The target is the HicB-like antitoxin of toxin-antitoxin system domain-containing protein from Hyphomicrobiales.

Target sequence: MAGYRIELEPDDDTLMVICPALPEVATFGEDEADARRHAVDAIEEALAARIADGRDLPPFEDGADVVRLPLLTLLKAALYSELRRQGLTRADLVRRLDWKRESVDRLFRLDHASRLDQIEAAMAALGREVDLVVREAA

Starting minibinder sequence: DLEEEFEFALRVALRRYARELREFAGSRSGDEFDERDLRRFERNFEKYFKFFLRNFFRRVRRR

The two are predicted to dock like this:
């Protein structure tokens, strides 16, 4: 599961992007490839806004109409959702990791290129491990 | 709460459009932003906002 499903609706000479799981996604493209690129950017902004507001993230989806998100985005979103699932705060994570608050906050900024070892450490502090699954492209 | 959901979704959509406008202005060579460029941004904003409204209320009606 690596993203969210979108629907493309023609409107004159553009394609309107609809993301059922994220109503705040509102973008369009000149063709399908352009629309899918804009959809990834808009979805990342929607997830970032939800994280900033302390809102739940919709579950990731599979299927032919799913736009795939960058791996780092998926990892950060998963970390955020796990923190919320456990009812823990960022302060709890600061205490478990013995990091500066700023370093923990950066894990939850989707526009920051966090190190993978930091994400792994944060997941481990929550009692979680991340597995890699490599499969045939659809 | 419908009003809260609308305000959140609108805030996210407008932030994205504002960023796209800034990126367009920052990517131009020179220091001018002509009337044709402004009209293009205005039409794009109108289209973007119409799509946003259509999508938001379509989902509300389904729930």
């Amino acid at each position: 599961m690596a993203g969210y499903r979108i629907e493309l609706e023609p409107d004159d000479d553009t394609l309107m992007v609809i993301c059922p799981a994220l109503p705040e996604v509102a973008t369009f493209g000149e063709d399908e490839a352009d629309a899918r690129r804009h959809a990834v950017d808009a979805i990342e902004e929607a997830l970032a806004a939800r994280i900033a507001d302390g809102r739940d993230l919709p579950p990731f989806e599979d299927g032919a109409d799913v736009v795939r998100l960058p791996l780092l985005t998926l990892l950060k979103a998963a970390l955020y959702s796990e923190l919320r699932r456990q009812g823990l705060t960022r302060a709890d994570l600061v205490r478990r990791l013995d990091w500066k608050r700023e370093s923990v906050d950066r894990l939850f900024r989707l526009d920051h290129a966090s190190r993978l070892d930091q994400i792994e450490a944060a997941m481990a502090a929550l009692g979680r491990e991340v597995d890699l699954v490599v499969r045939e492209a659809a | 709460d419908l009003e809260e959901e609308f305000e959140f979704a609108l805030r996210v959509a407008l932030r994205r459009y504002a960023r796209e406008l800034r990126e367009f202005a920052g990517s131009r060579s020179g220091d001018e932003f002509d009337e044709r460029d402004l009209r293009r941004f205005e039409r794009n904003f109108e289209k973007y906002f119409k799509f946003f409204l259509r999508n938001f209320f379509r989902r509300v009606r389904r729930r």

The structures and binding effects described here are a model's predictions, plausible estimates that have not been measured.

## Candidate 1: F8Y and R16M

Predicted binding after the binder mutations F8Y and R16M is sharply reduced. In the starting design, the parent sequence for now, both positions lie on the first helix. F8 rests against target A49, R50, D53 and R55, while R16 lies along target D41 and A42 and forms a salt bridge with E45. The candidate cannot be placed reliably on the target, so the cost of the added hydroxyl cannot be separated from that of replacing arginine. Neither mutation is kept.

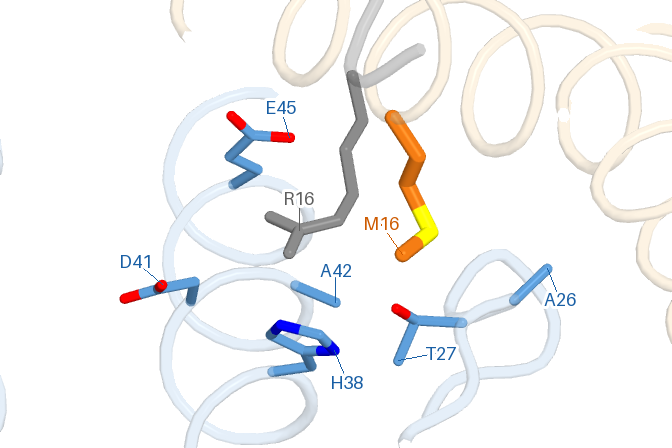
R16M overlaid on the parent's pose, with the old side chain gray, the new one orange and target residues, including D41, A42 and E45, blue. Only one of the repeated predictions is pictured each time, with dashes for its possible hydrogen bonds; only those that persist from model to model count as bonds in the text.

## Candidate 2: V12R and R59F

It would seem that V12R and R59F leave predicted affinity far lower. In the parent, V12 on the first helix touches target E24, and R59 on the second touches target P23. No dependable binding arrangement emerges for the candidate. Arginine may be too long for the space valine occupies, even beside an acidic residue, but R59F could also be responsible. The parent sequence stays.

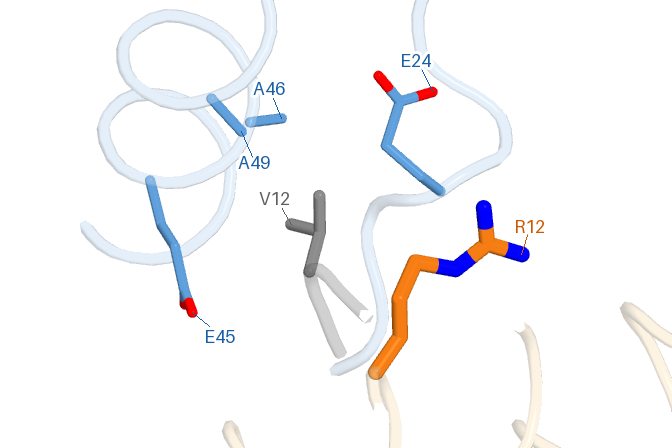
V12R, shown with target E24, E45, A46 and A49.

## Candidate 3: F8Q and R16Y

With F8Q and R16Y in place, modelled binding falls steeply. Glutamine puts a polar amide where the binder's phenyl ring met target A49 and its neighbours, and tyrosine substitutes a bulky ring for the arginine paired with target E45. Either could disrupt the fit, and the modelled complex is too uncertain to say which. Both are dropped.

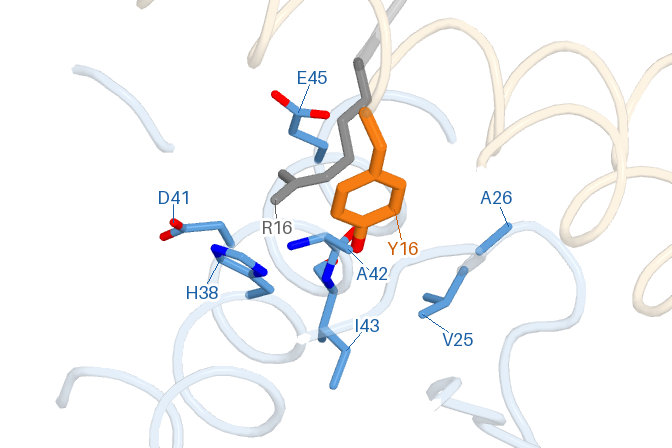
R16Y overlaid on the parent's pose, near target H38, D41, A42 and E45.

## Candidate 4: R54K

One would expect the R54K candidate to bind about as tightly as the parent sequence. R54, on the binder's second helix, has no consistent target partner in this parent, whereas lysine leans against target M16. The mutation preserves the positive charge, and the added contact apparently counts for little. R54 is retained.

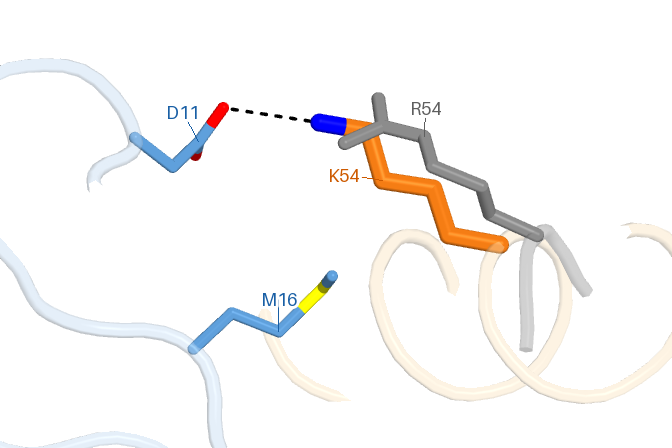
R54K beside target D11 and M16.

## Candidate 5: E20Y

Given E20Y, the candidate is expected to roughly equal the parent sequence in binding. Neither glutamate nor tyrosine at this first-helix position engages the target consistently. Elsewhere, binder V12 reaches target A46, binder K47 hydrogen-bonds to the backbone of target D11, and binder K50 pairs with that aspartate's charge. These additions bring no evident benefit, and the mutation is set aside.

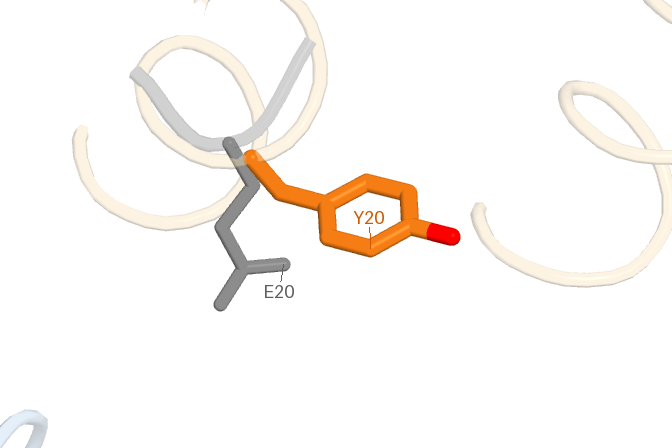
E20Y, with no target residue near enough to be drawn.

## Candidate 6: R16E and R59F

Binding after R16E and R59F is predicted to be much weaker, and the candidate finds no convincing position on the target. Glutamate at binder position 16 would face target D41 and E45, turning an attraction into a likely repulsion. That explanation is plausible but unproven, because R59F, which alters the contact with target P23, also appears in candidate 2. The parent sequence is unchanged.

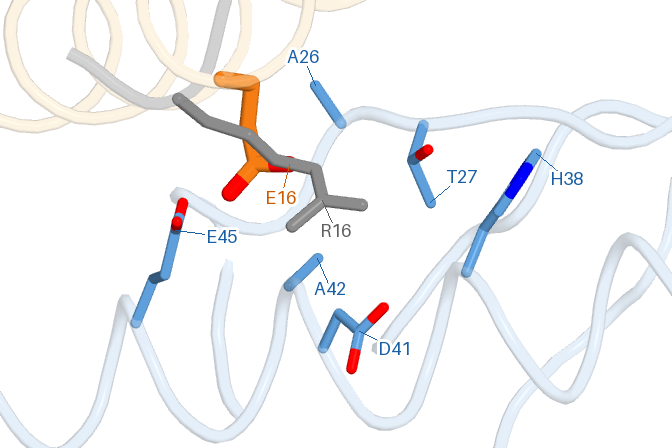
R16E overlaid on the parent's pose, near target D41, A42 and E45.

## Candidate 7: A9V and F52Y

A9V and F52Y appear to leave computed affinity about where it was. On the first helix, valine extends alanine's contact with target E24 to include P23. On the second, tyrosine just grazes target P23, where phenylalanine had no regular partner.

The binder shifts, bringing its F41 against target F28 and its R43 into a salt bridge with target D12, while its R59 leaves target P23. Gains and losses may cancel, and neither mutation is carried forward.

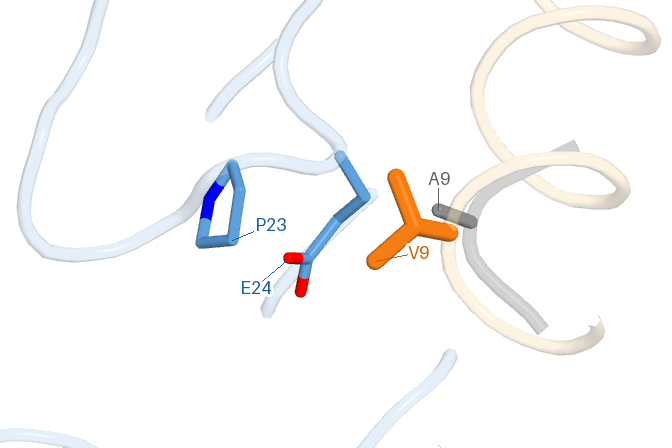
A9V beside target P23 and E24.

## Candidate 8: R16I

With R16I in place, predicted binding rises. Isoleucine gives up arginine's salt bridge with target E45 and its contact with D41, and sits against target A42 and E45. Binder R15 takes over the salt bridge, and binder V12 gains contact with target A46. Further along, target R55 pairs with binder E5 instead of E4 and is no longer close to the like charge of binder R11. Binder A9 loses touch with target E24.

A reasonable inference is that a compact hydrophobic side chain suits the surface around target A42, provided a neighbour can satisfy the nearby charge. Methionine and tyrosine were tried here only alongside F8 mutations, so they do not test this idea. The R16I candidate becomes the parent sequence.

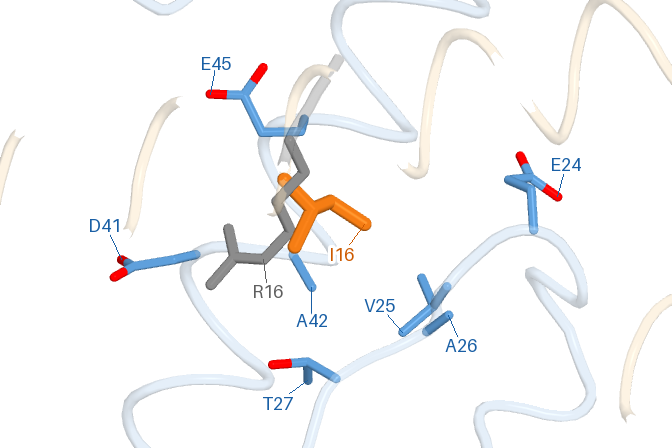
R16I among target residues including A26, D41, A42 and E45.

## Candidate 9: Y48V

One would expect the Y48V candidate to hold the target about as tightly as its new parent. Y48, on the second helix, covers target strand residues A26, T27 and F28. Valine reaches only F28, and the salt bridge between binder K50 and target D11 also disappears. The large ring therefore seems dispensable, although valine offers no advantage and is not adopted.

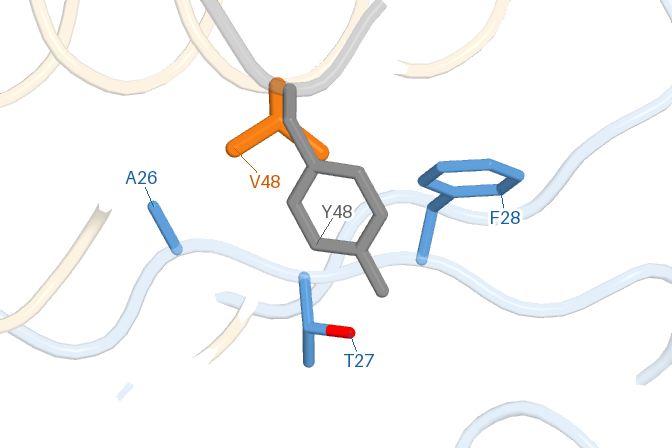
Y48V, shown with target A26, T27 and F28.

## Candidate 10: N44Y

Given N44Y, binding is expected to be on a par with that of the parent sequence. Asparagine at this second-helix position already touches target F28, and tyrosine does the same without finding another partner. Offering one aromatic ring to another apparently adds little here, so N44 stays.

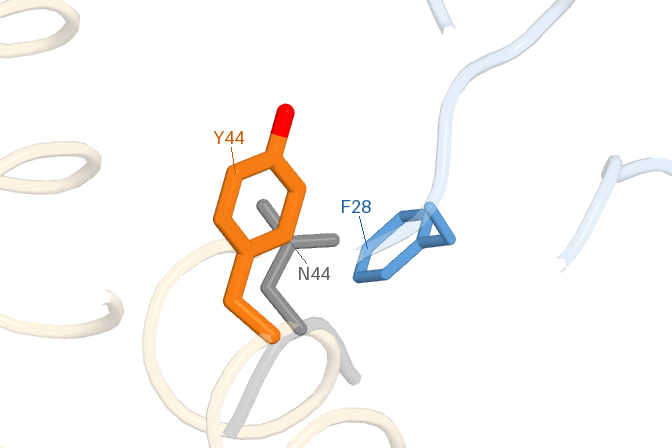
N44Y next to target F28.

## Candidate 11: R11I

Modelled binding after R11I is essentially unchanged. The first helix loses its salt bridge from R11 to target D53, and isoleucine makes no lasting contact in return, though binder F51 gains one with target T27. The ion pair may be worth little, as is common when water competes for both charges, or the new contact may offset its loss. The parent keeps R11.

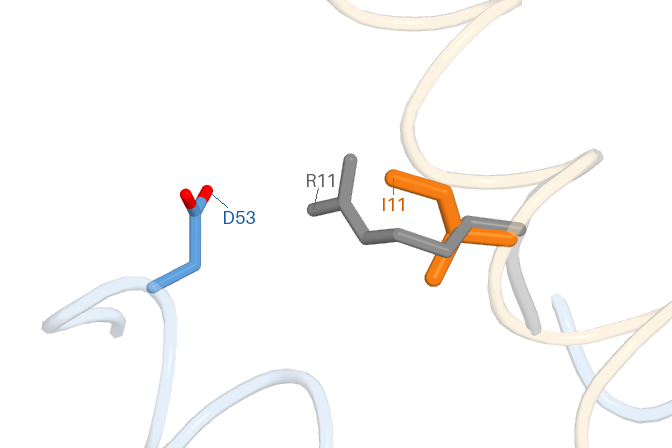
R11I, shown with target D53.

## Candidate 12: K47T and R58Y

It would seem that K47T and R58Y leave predicted affinity lower. In the parent, K47 forms a salt bridge with target D11, hydrogen-bonds to T14 and lies against T14 and F28. The shorter threonine keeps only the F28 contact. Binder R58 pairs with target E9, whereas tyrosine rests on target P20.

The second helix thus loses charged links to the target's acidic strand residues. This probably explains the decline, although each mutation's share is unknown. Both are discarded.

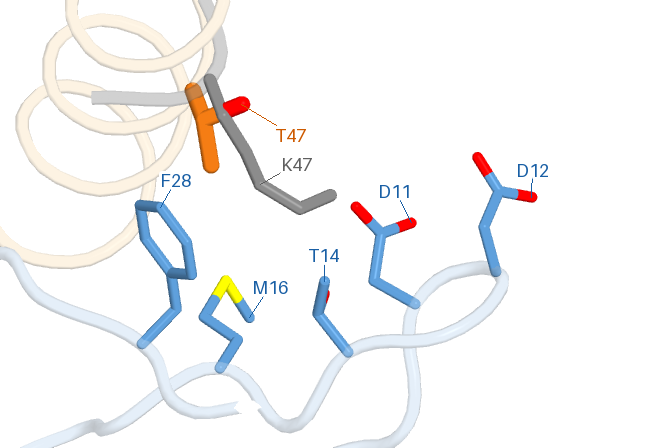
K47T near target D11, T14 and F28.

## Candidate 13: F8D and R22E

With F8D and R22E in place, computed binding drops sharply, and no trustworthy complex emerges. In this parent, F8 nestles among target E24, A49, R50, D53 and R55, while R22, further along the first helix, only brushes target E45. Aspartate removes the ring, and both mutations put negative charge near acidic target residues. The extent of its contacts makes F8 the likelier cause, but the pair cannot establish that. Neither is kept.

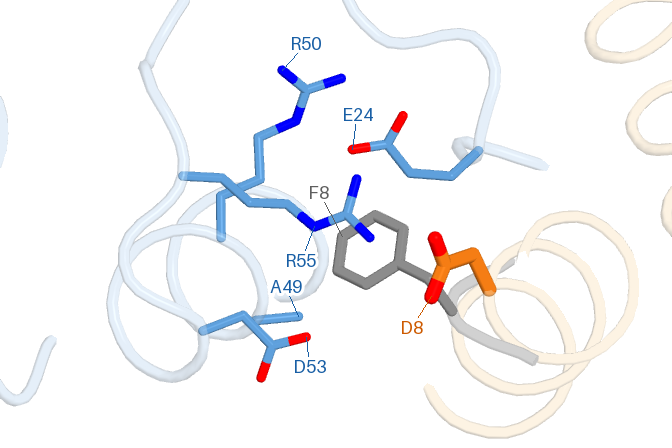
F8D overlaid on the parent's pose, among target E24, A49, R50, D53 and R55.

## Candidate 14: E20F and S29G

One would expect the candidate with E20F and S29G to bind much as the parent sequence does. In this parent, E20 hydrogen-bonds to target T27 and touches H38. Phenylalanine keeps the H38 contact and exchanges the hydrogen bond for contact with target F28. Next door, binder R19 loses its hydrogen bond to the backbone of target D41, its salt bridge with E44 and its packing against E45, which may offset any gain. Binder position 29 lies in a loop and has no stable target contact as either residue. The parent sequence stands.

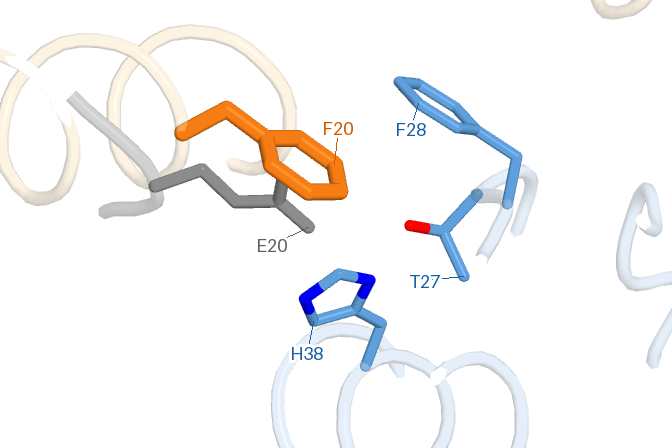
E20F, shown with target T27, F28 and H38.

## Candidate 15: F8V

Given F8V, the candidate is expected to fall far short of the parent sequence in binding. Here position 8 changes alone, and that is enough to leave the binder without a well-defined placement. Valine is hydrophobic, but probably too short to fill the site formed by target E24, A49, R50, D53 and R55, and it is also less suited to a helix. A specific need for phenylalanine would fit the earlier candidates bearing tyrosine, glutamine or aspartate here. F8 is retained.

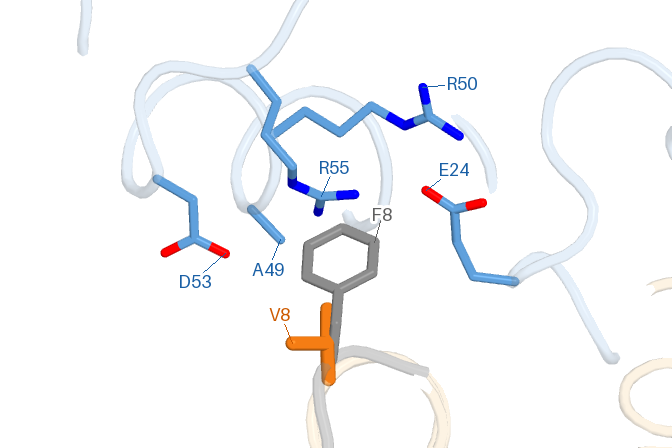
F8V among target E24, A49, R50, D53 and R55.

## Candidate 16: S29G and Y48H

Predicted binding after S29G and Y48H is greatly improved. Histidine keeps tyrosine's contacts with target T27 and F28 but releases A26, and binder F51 gains contact with target T27. Loop position 29 still has no regular target partner.

The smaller ring may let the second helix settle more comfortably on the target strand, and glycine may ease the binder's turn. S29G brought no gain alongside E20F, which hints at histidine, but neither mutation is tested alone. Smaller size is not sufficient either, since Y48V was neutral, and the modest contact changes do not explain so large an effect. Both mutations join R16I in the parent sequence.

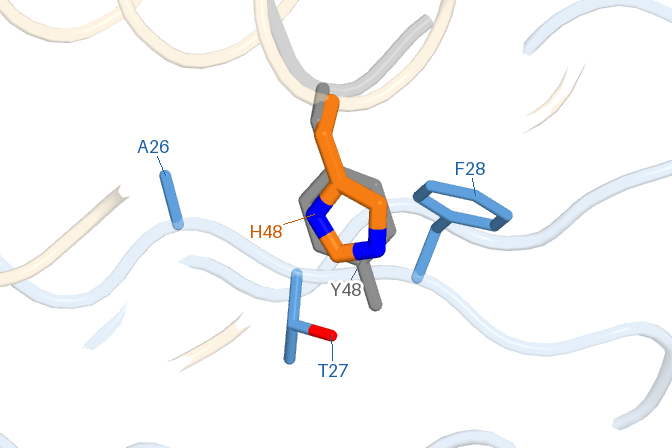
Y48H beside target A26, T27 and F28.

## Candidate 17: F51L

F51L appears to leave modelled affinity about where it was. Phenylalanine on the second helix spans target M16, V17, A26 and T27. Leucine holds on to M16 and T27 and trades the others for F28, while binder K47 adds a hydrogen bond to the backbone of target D11. This patch seems to accept an aliphatic side chain as readily as an aromatic one. The parent keeps F51.

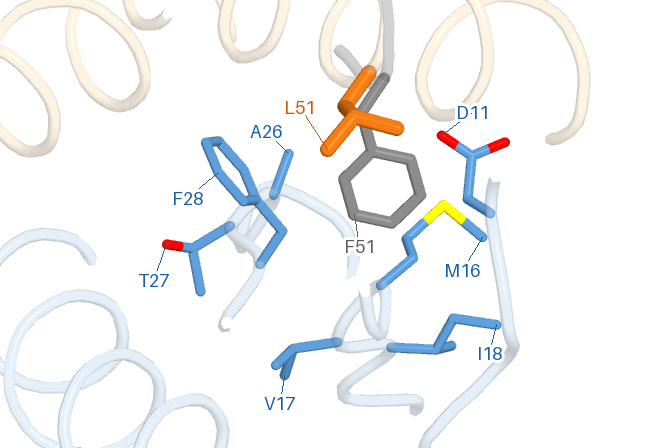
F51L among target residues including M16, V17, A26, T27 and F28.

## Candidate 18: Y17F

With Y17F in place, predicted binding stays roughly level. This first-helix position makes no persistent contact with the target, with or without its hydroxyl, which probably accounts for the indifference. Binder R15 picks up a contact with target A48 to no clear effect, and the mutation is not carried forward.

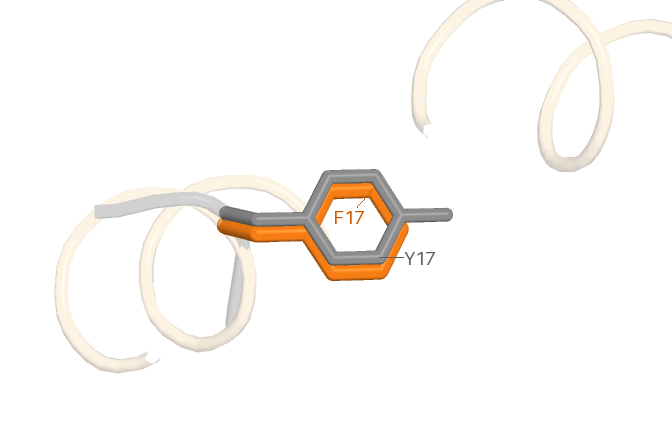
Y17F, with no target residue within drawing range.

## Candidate 19: R15P

One would expect the R15P candidate to bind far more weakly than the parent sequence. Proline still touches target E45 but cannot form arginine's salt bridge with it. One turn along, binder R19 loses its packing and backbone hydrogen bond with target D41, along with its salt bridge to E44. New contacts from binder V12 to target E45 and from binder R59 to target E24 do not compensate. Because proline lacks a backbone amide hydrogen, it probably distorts the first helix as well as removing a charge. The mutation is rejected.

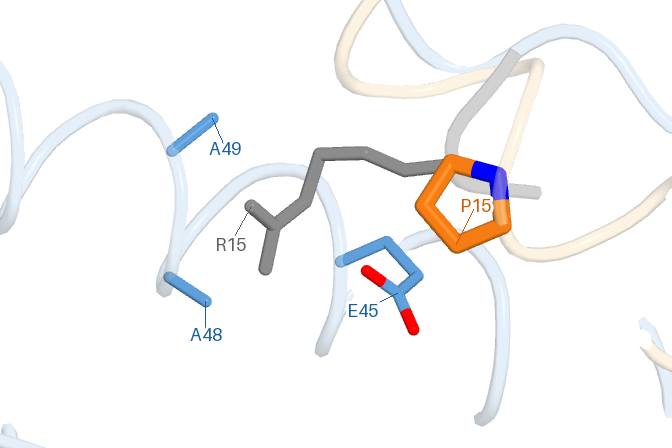
R15P, shown with target E45, A48 and A49.

## What the target asks of a binder

The best design overall is candidate 16, which carries R16I, S29G and Y48H. It is predicted to bind far better than the starting design, and its interface is modelled with confidence.

Final sequence: DLEEEFEFALRVALRIYARELREFAGSRGGDEFDERDLRRFERNFEKHFKFFLRNFFRRVRRR

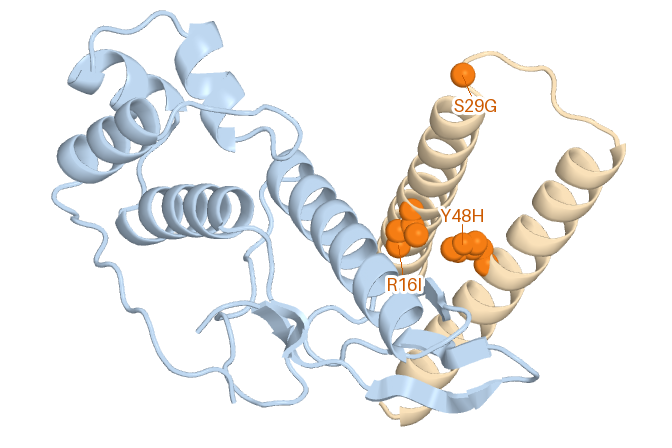
The whole final complex, with the target pale blue, the binder pale orange and the side chains that differ from the start as orange spheres.

On the binder's first helix, the predictions favor phenylalanine at position 8, set among target E24, A49, R50, D53 and R55, and compact hydrophobic residues at positions 12 and 16, facing target A46 and A42. Isoleucine at 16 is the one gain traced to a single mutation. Beside these, binder R15 and R19 supply positive charge to the acidic patch of target D41, E44 and E45.

On the second helix, the favored design has histidine at 48 against target T27 and F28, accompanied by glycine at loop position 29. Position 51 takes a sizeable hydrophobic residue, phenylalanine or leucine, over target M16. Long basic side chains at 47 and 58 reach target D11 and E9.

The predictions argue against replacing binder F8, putting proline in the first helix, or removing the charges at 47 and 58 together. Arginine at 12, glutamate at 16 or 22, and phenylalanine at 59 are also suspect, though each is seen only in a pair. Extra aromatic bulk at 20 or 44 brings no computed gain, and a new contact is not by itself a sign of tighter predicted binding.